Scientist: The target is a peroxiredoxin from Bacillota.

Target sequence: MKATVTWQGGRAFEGETESGHRVLLDASLKAGGGNRGPSPMETVLVALGGCTGIDVVAILEKMRVQVDDLQVILEAGRAEDPPQVFTGVNMVYQLWGVDLPEDKVKRAIELTQEKYCSVLHMINKTAKVDFRYEINPTKP

Starting binder: GRLRRELRAKAARVREIRERLYAMGANGELSERVAEAVEDEMGEAFFEFVEAVLKLSDDAEVKRLFRDVFNADDEFEDFIARVRAQ

Folding the sequences together gives this model.
Amino acid sequence: MKATVTWQGGRAFEGETESGHRVLLDASLKAGGGNRGPSPMETVLVALGGCTGIDVVAILEKMRVQVDDLQVILEAGRAEDPPQVFTGVNMVYQLWGVDLPEDKVKRAIELTQEKYCSVLHMINKTAKVDFRYEINPTKP
Amino acid sequence: GRLRRELRAKAARVREIRERLYAMGANGELSERVAEAVEDEMGEAFFEFVEAVLKLSDDAEVKRLFRDVFNADDEFEDFIARVRAQ
Repeated sequence: MKATVTWQGGRAFEGETESGHRVLLDASLKAGGGNRGPSPMETVLVALGGCTGIDVVAILEKMRVQVDDLQVILEAGRAEDPPQVFTGVNMVYQLWGVDLPEDKVKRAIELTQEKYCSVLHMINKTAKVDFRYEINPTKP
Repeated sequence: GRLRRELRAKAARVREIRERLYAMGANGELSERVAEAVEDEMGEAFFEFVEAVLKLSDDAEVKRLFRDVFNADDEFEDFIARVRAQ
């Protein structure tokens, strides 16, 4: 697995993956950047949500559970002092579907959290990761 | 112990269902109704395998068996999809 990350001026960087996709990173205005893209730490948080979401969908598919929509909501705390790593992440899995079997949904999320998601298991070495789930919550 | 034997039995069951599907397909015995029944059986077997995985804390063997079950199932979905495209 390879990626190239190229300086774009200021504090902005563009990553290009071996798969041919691009991601722009920047620092916030307060941190001296241009806010032209998510910060590196925001990108790590999005990657966690994406990784765990992909795993939950794949596991539920193997259980033959049909899901209409899935959303993962993440909130993270950071250490006060550099290197300001994540210290805690709270995750909420929201799933929508007709007659979703709660026991299968719960086990799929637990499997991801305990055994399966690579990004989560990298992060949980230094951060406490807590999770819950909601089935057919009211959309705003 | 007992939990490890249960885990291995659940993993073997998933593979057994896959092997049965391929044998039926190779013999011309796989209709849409039969494929649907095998698919339902696979979903339940996979759920039971996940339950057994969650009861154990041994990461090395659990990870190997989980990877093996997932890889064994990849072609199952392809095969079912081809039947349903008829």

All structures and binding effects discussed here are computed predictions rather than measurements.

In the first trial, does the binder replacement G43A leave binding intact?

Colleague: No, it is predicted to impair binding severely. G43, in the binder's second helix, only grazes target K62, M63 and R64, and with alanine no reliable bound arrangement emerges. Glycine has no side chain, so the fit may be too close for even a methyl group.

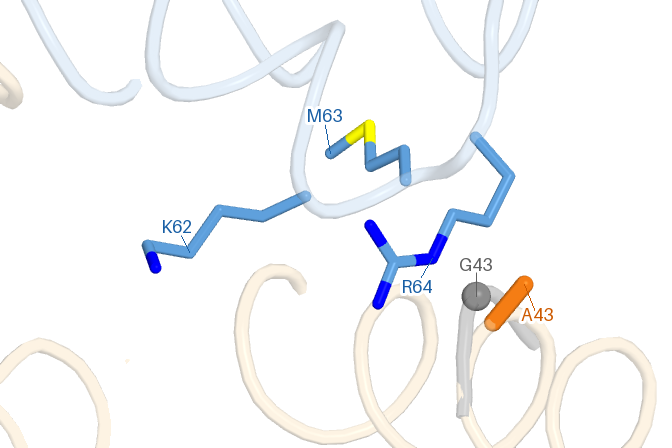
G43A overlaid on the earlier pose, with the old residue gray, the new one orange, and target K62, M63 and R64 blue. Dashes in these pictures mark polar contacts in a single prediction; the text goes by what most predictions agree on, which may be fewer bonds.

Scientist: Is binding better after G43Y, or not?

Colleague: Not. Predicted binding is far worse, and again the binder cannot be placed with confidence. A bulky aromatic ring probably has no room where glycine lies against the target.

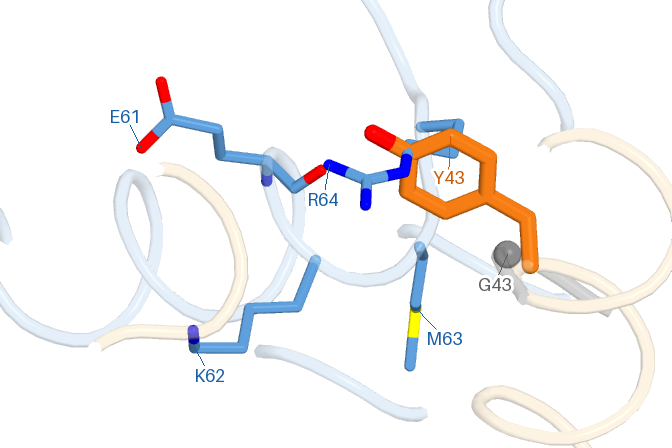
G43Y overlaid on the earlier pose, beside target E61, K62, M63 and R64.

Scientist: How does F47I look for binding?

Colleague: Poor; modelled binding deteriorates. F47, on the binder's second helix, rests against target M63, D103, K104 and R107, while the isoleucine variant has no dependable pose. Isoleucine is also hydrophobic, but may lack the ring's reach and flat surface.

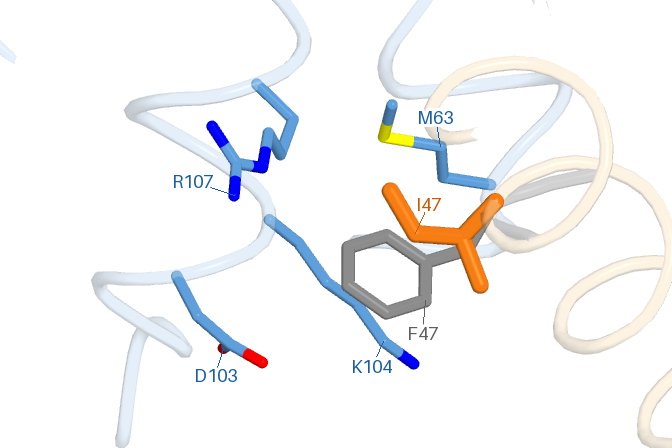
F47I with target M63, D103, K104 and R107.

Scientist: True or false: with G43D, the binder no longer binds as well as the incumbent, which is still the starting design.

Colleague: True, it is predicted to bind far less well. Aspartate might seem suited to the positive target K62 and R64 near the glycine, yet no convincing complex forms. Small, aromatic and acidic replacements all fare badly, which suggests a lack of space.

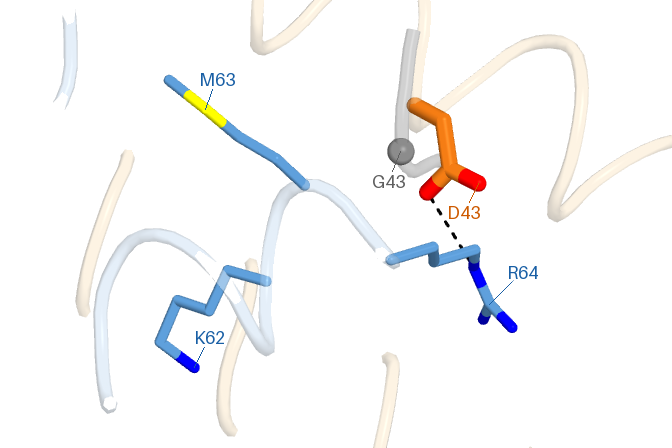
G43D with target K62, M63 and R64.

Scientist: Compare the D58W variant with the incumbent: which binds more tightly?

Colleague: The D58W variant, by a wide predicted margin. In the binder loop after the second helix, aspartate has no lasting target contact, whereas tryptophan lies against target K115. Its broad ring plausibly covers the lysine's hydrocarbon stem. Binder V53 stops packing there, and binder D40 replaces E77 in a salt bridge to target R64. D58W is carried forward.

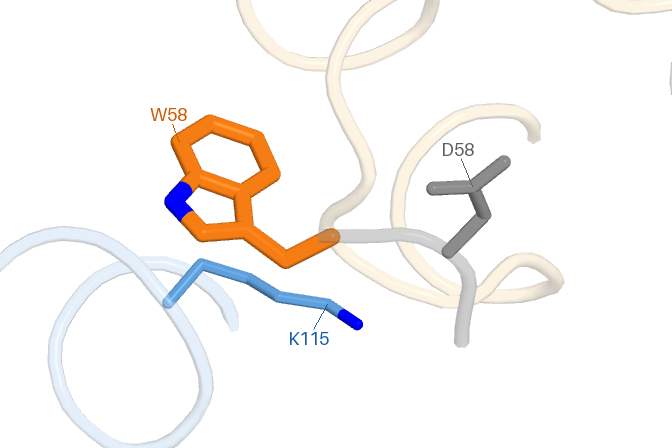
D58W with target K115.

Scientist: Do F46Q and L56D together leave affinity intact?

Colleague: No, computed affinity drops sharply. At binder position 46, in the second helix, glutamine keeps the contact with target K62 but loses M63. Binder loop residue 56 still hydrogen-bonds to target K115 through its backbone. Both replacements swap hydrophobic side chains for polar ones, and either could be responsible.

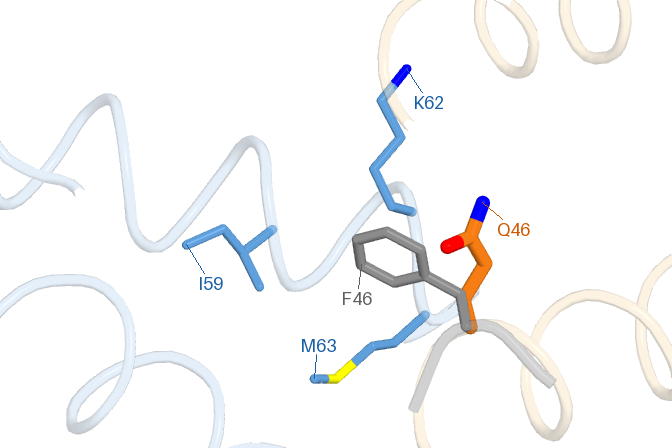
F46Q with target I59, K62 and M63.

Scientist: Does the pair E39M and F70W preserve binding?

Colleague: Yes, and it greatly improves predicted binding. On the binder's third helix, W70 keeps phenylalanine's contacts with target A58, K62 and Y116 and also reaches I59. On the second helix, M39 gives up glutamate's salt bridge and only brushes target R64, which now pairs with binder D73 and E77. The larger ring may fill its site better, though this trial cannot divide the credit. Both replacements join D58W in the incumbent.

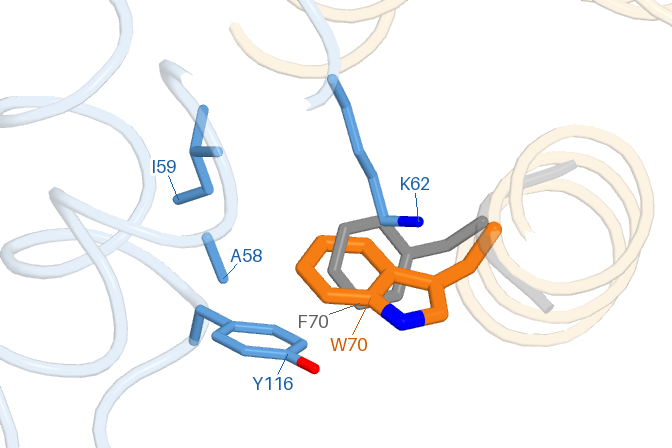
F70W with target A58, I59, K62 and Y116.

Scientist: Is binding better after W70T, or not?

Colleague: Not. It is much worse in the prediction. Threonine still touches target K62 but loses A58, I59 and Y116. Such a short, polar side chain probably leaves that largely hydrophobic patch uncovered.

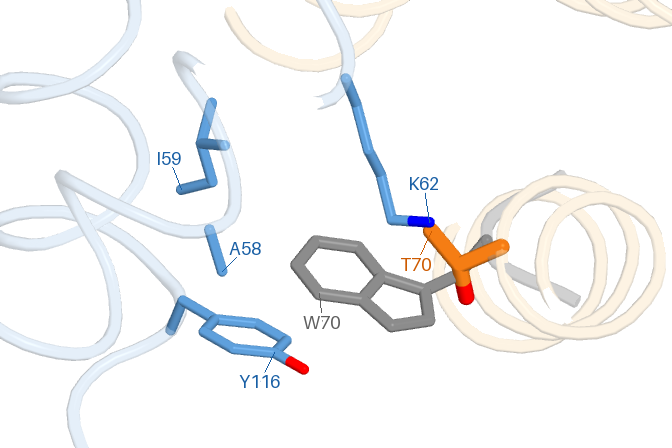
W70T with target A58, I59, K62 and Y116.

Scientist: How does D73E look for binding?

Colleague: Unremarkable, with modelled binding about the same. This residue on the binder's third helix keeps its packing and salt bridge with target K62. Target R64 loses binder residues 73 and 77 but pairs with binder E36 and D40, which may compensate. The incumbent stays.

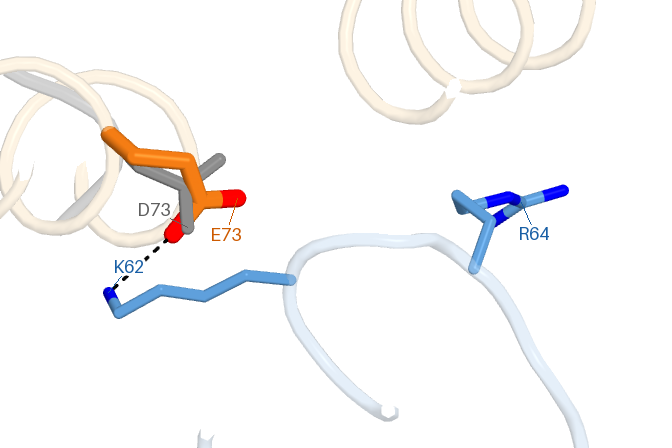
D73E with target K62 and R64.

Scientist: True or false: with E77R, the binder no longer binds as well as the incumbent.

Colleague: False; it is expected to bind about as well. Reversing this charge on the binder's third helix removes its salt bridge with target R64, and the arginine settles against target E61. Binder E36 and D40 again pick up R64, whose partners seem interchangeable. The incumbent keeps E77.

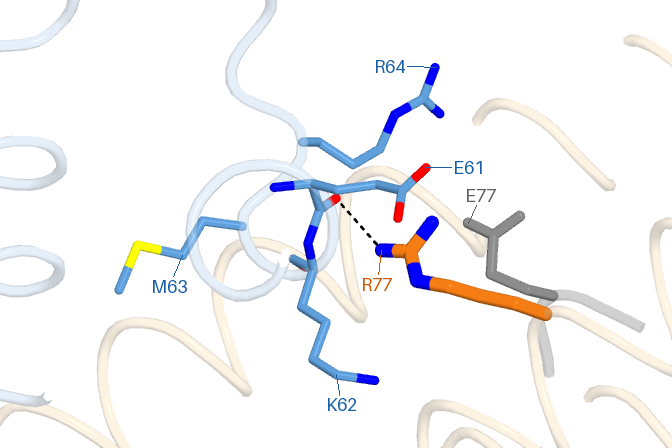
E77R with target E61, K62, M63 and R64.

Scientist: Which binds more tightly, the V50P variant or the incumbent?

Colleague: The incumbent, by a large computed margin. Binder V50 nestles among target M63, R107 and L111, and the proline variant finds no trustworthy placement. Proline cannot donate a backbone hydrogen bond, so it probably distorts the second helix, which carries much of the interface.

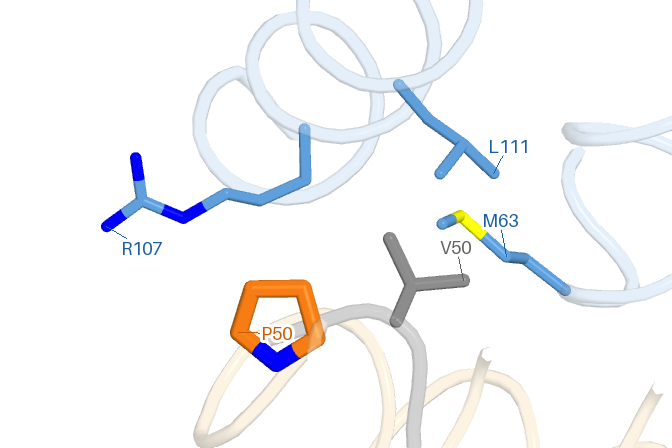
V50P overlaid on the earlier pose, beside target M63, R107 and L111.

Scientist: Does F46I leave the binder's affinity intact?

Colleague: No, predicted affinity falls steeply. Both side chains meet target K62, so the direct contact doesn't explain it. Elsewhere, binder W70 loses target A58, and binder D73 no longer packs against K62. The F46 ring may help hold those binder residues in place.

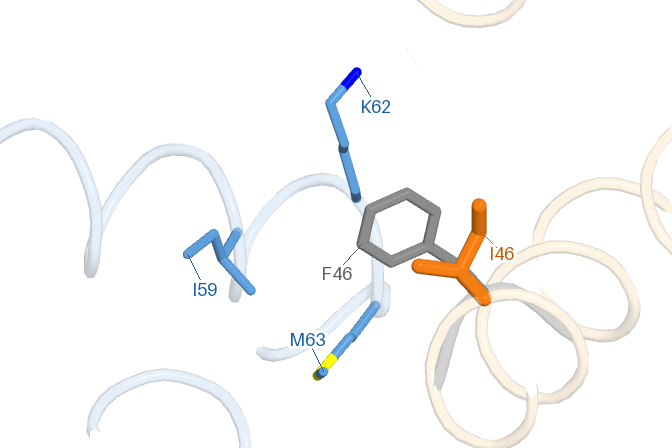
F46I with target I59, K62 and M63.

Scientist: Does S57E leave binding intact?

Colleague: Yes, modelled binding is essentially untouched. Serine and glutamate alike only skim target K115 from this binder loop, and the added charge makes no salt bridge. The incumbent keeps serine.

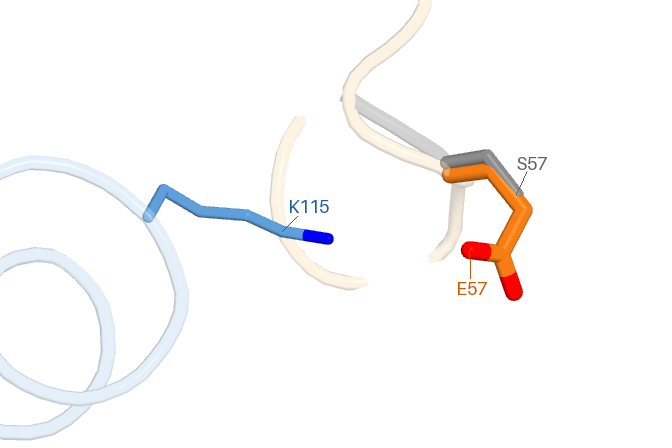
S57E with target K115.

Scientist: Is binding better after W70Y, or not?

Colleague: Not. It is predicted to be worse. Tyrosine holds on to target K62 and Y116 but misses A58 and I59. The setback is smaller than with threonine, consistent with this site rewarding broad aromatic coverage.

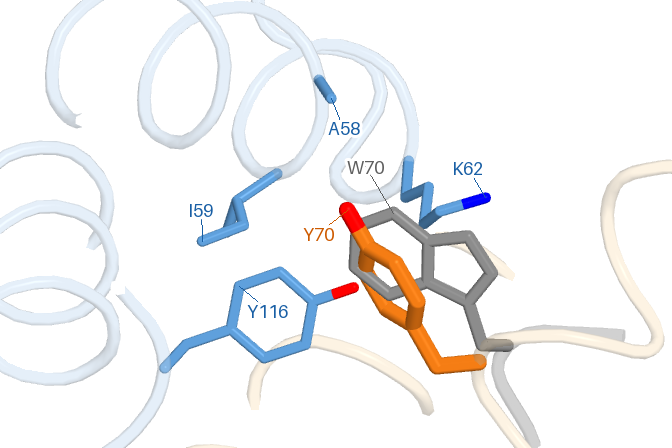
W70Y with target A58, I59, K62 and Y116.

Scientist: How do V50M and F66Y look together?

Colleague: Very poor; computed binding deteriorates greatly. Binder M50 retains target M63 and L111 but loses R107. Y66, on the binder's third helix, keeps phenylalanine's contacts with target L111 and Y116, while binder W70 loses Y116. The longer methionine or the added hydroxyl could upset a snug fit, but their effects aren't separated.

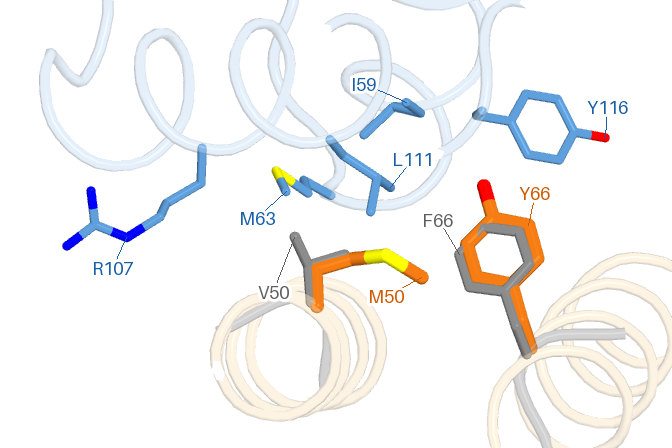
V50M and F66Y with target I59, M63, R107, L111 and Y116.

Scientist: True or false: with M42D and S57Y, the binder no longer binds as well as the incumbent.

Colleague: True, it is expected to bind far less well. In the incumbent, M42 on the second helix lightly touches target K62 and R64, and binder S57 skims target K115. The variant has no credible bound structure, so contacts can't identify the cause. Aspartate might destabilize the helix, or tyrosine might crowd the loop.

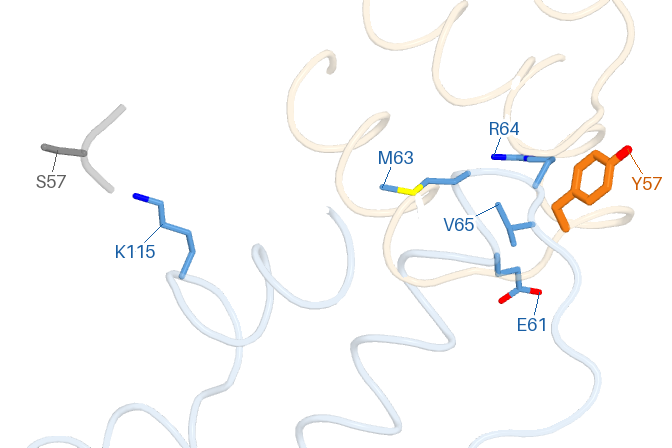
S57Y overlaid on the earlier pose, with target E61, M63, R64, V65 and K115.

Scientist: Compare the variant carrying W58S and E77W with the incumbent: which binds more tightly?

Colleague: The incumbent does, in the prediction. Binder S58 trades tryptophan's packing against target K115 for a hydrogen bond, and binder W77 touches target R64 without glutamate's salt bridge. Since position 77 tolerates arginine, losing W58 is the likelier cause, though this trial doesn't isolate it.

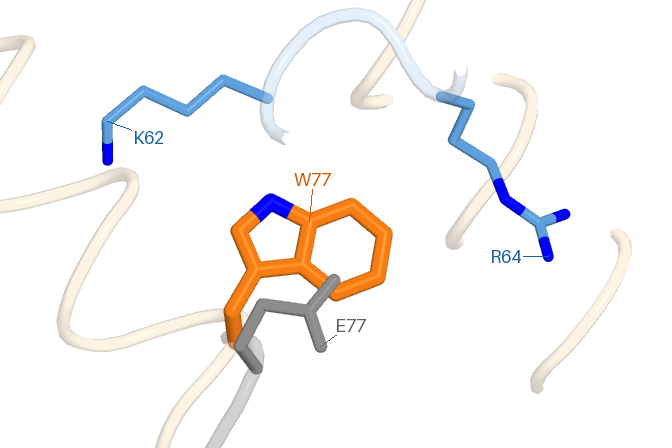
E77W with target K62 and R64.

Scientist: Which design ranks best overall?

Colleague: The one carrying E39M, D58W and F70W. It is predicted to bind far better than the start, with a confidently modelled interface.

Its sequence: GRLRRELRAKAARVREIRERLYAMGANGELSERVAEAVMDEMGEAFFEFVEAVLKLSWDAEVKRLFRDVWNADDEFEDFIARVRAQ

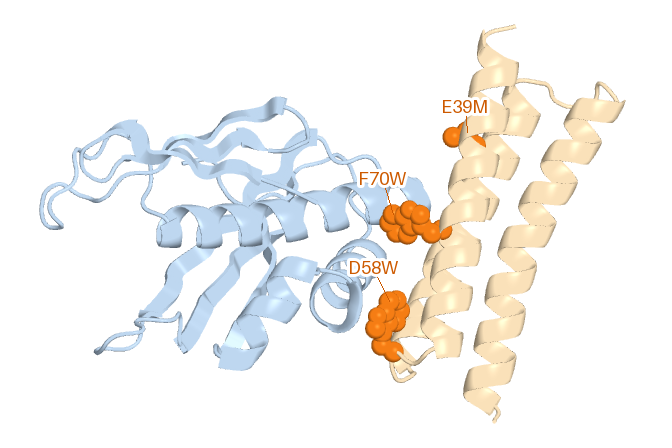
The whole final complex, with the target pale blue, the binder pale orange, and side chains that differ from the start as orange spheres.

Scientist: What does this target want from a binder?

Colleague: The predictions favor tryptophan at binder position 58, against target K115, and at binder position 70, across target A58, I59, K62 and Y116, where tyrosine and especially threonine fall short. On the binder's second helix they favor glycine at 43 and phenylalanine over isoleucine at 46 and 47. Binder V50, L54 and F66 complete the hydrophobic face around target L111.

Acidic binder residues border that face in the modelled complex: E44 meets target K104, E51 meets target R107, and D73 and D74 meet target K62. Binder positions 57 and 77 tolerate a change of charge, 73 accepts a longer acid, and the separate value of M39 is unknown.

The predictions argue against adding a side chain at binder position 43, putting proline at 50, or shrinking the aromatic side chains that carry the interface.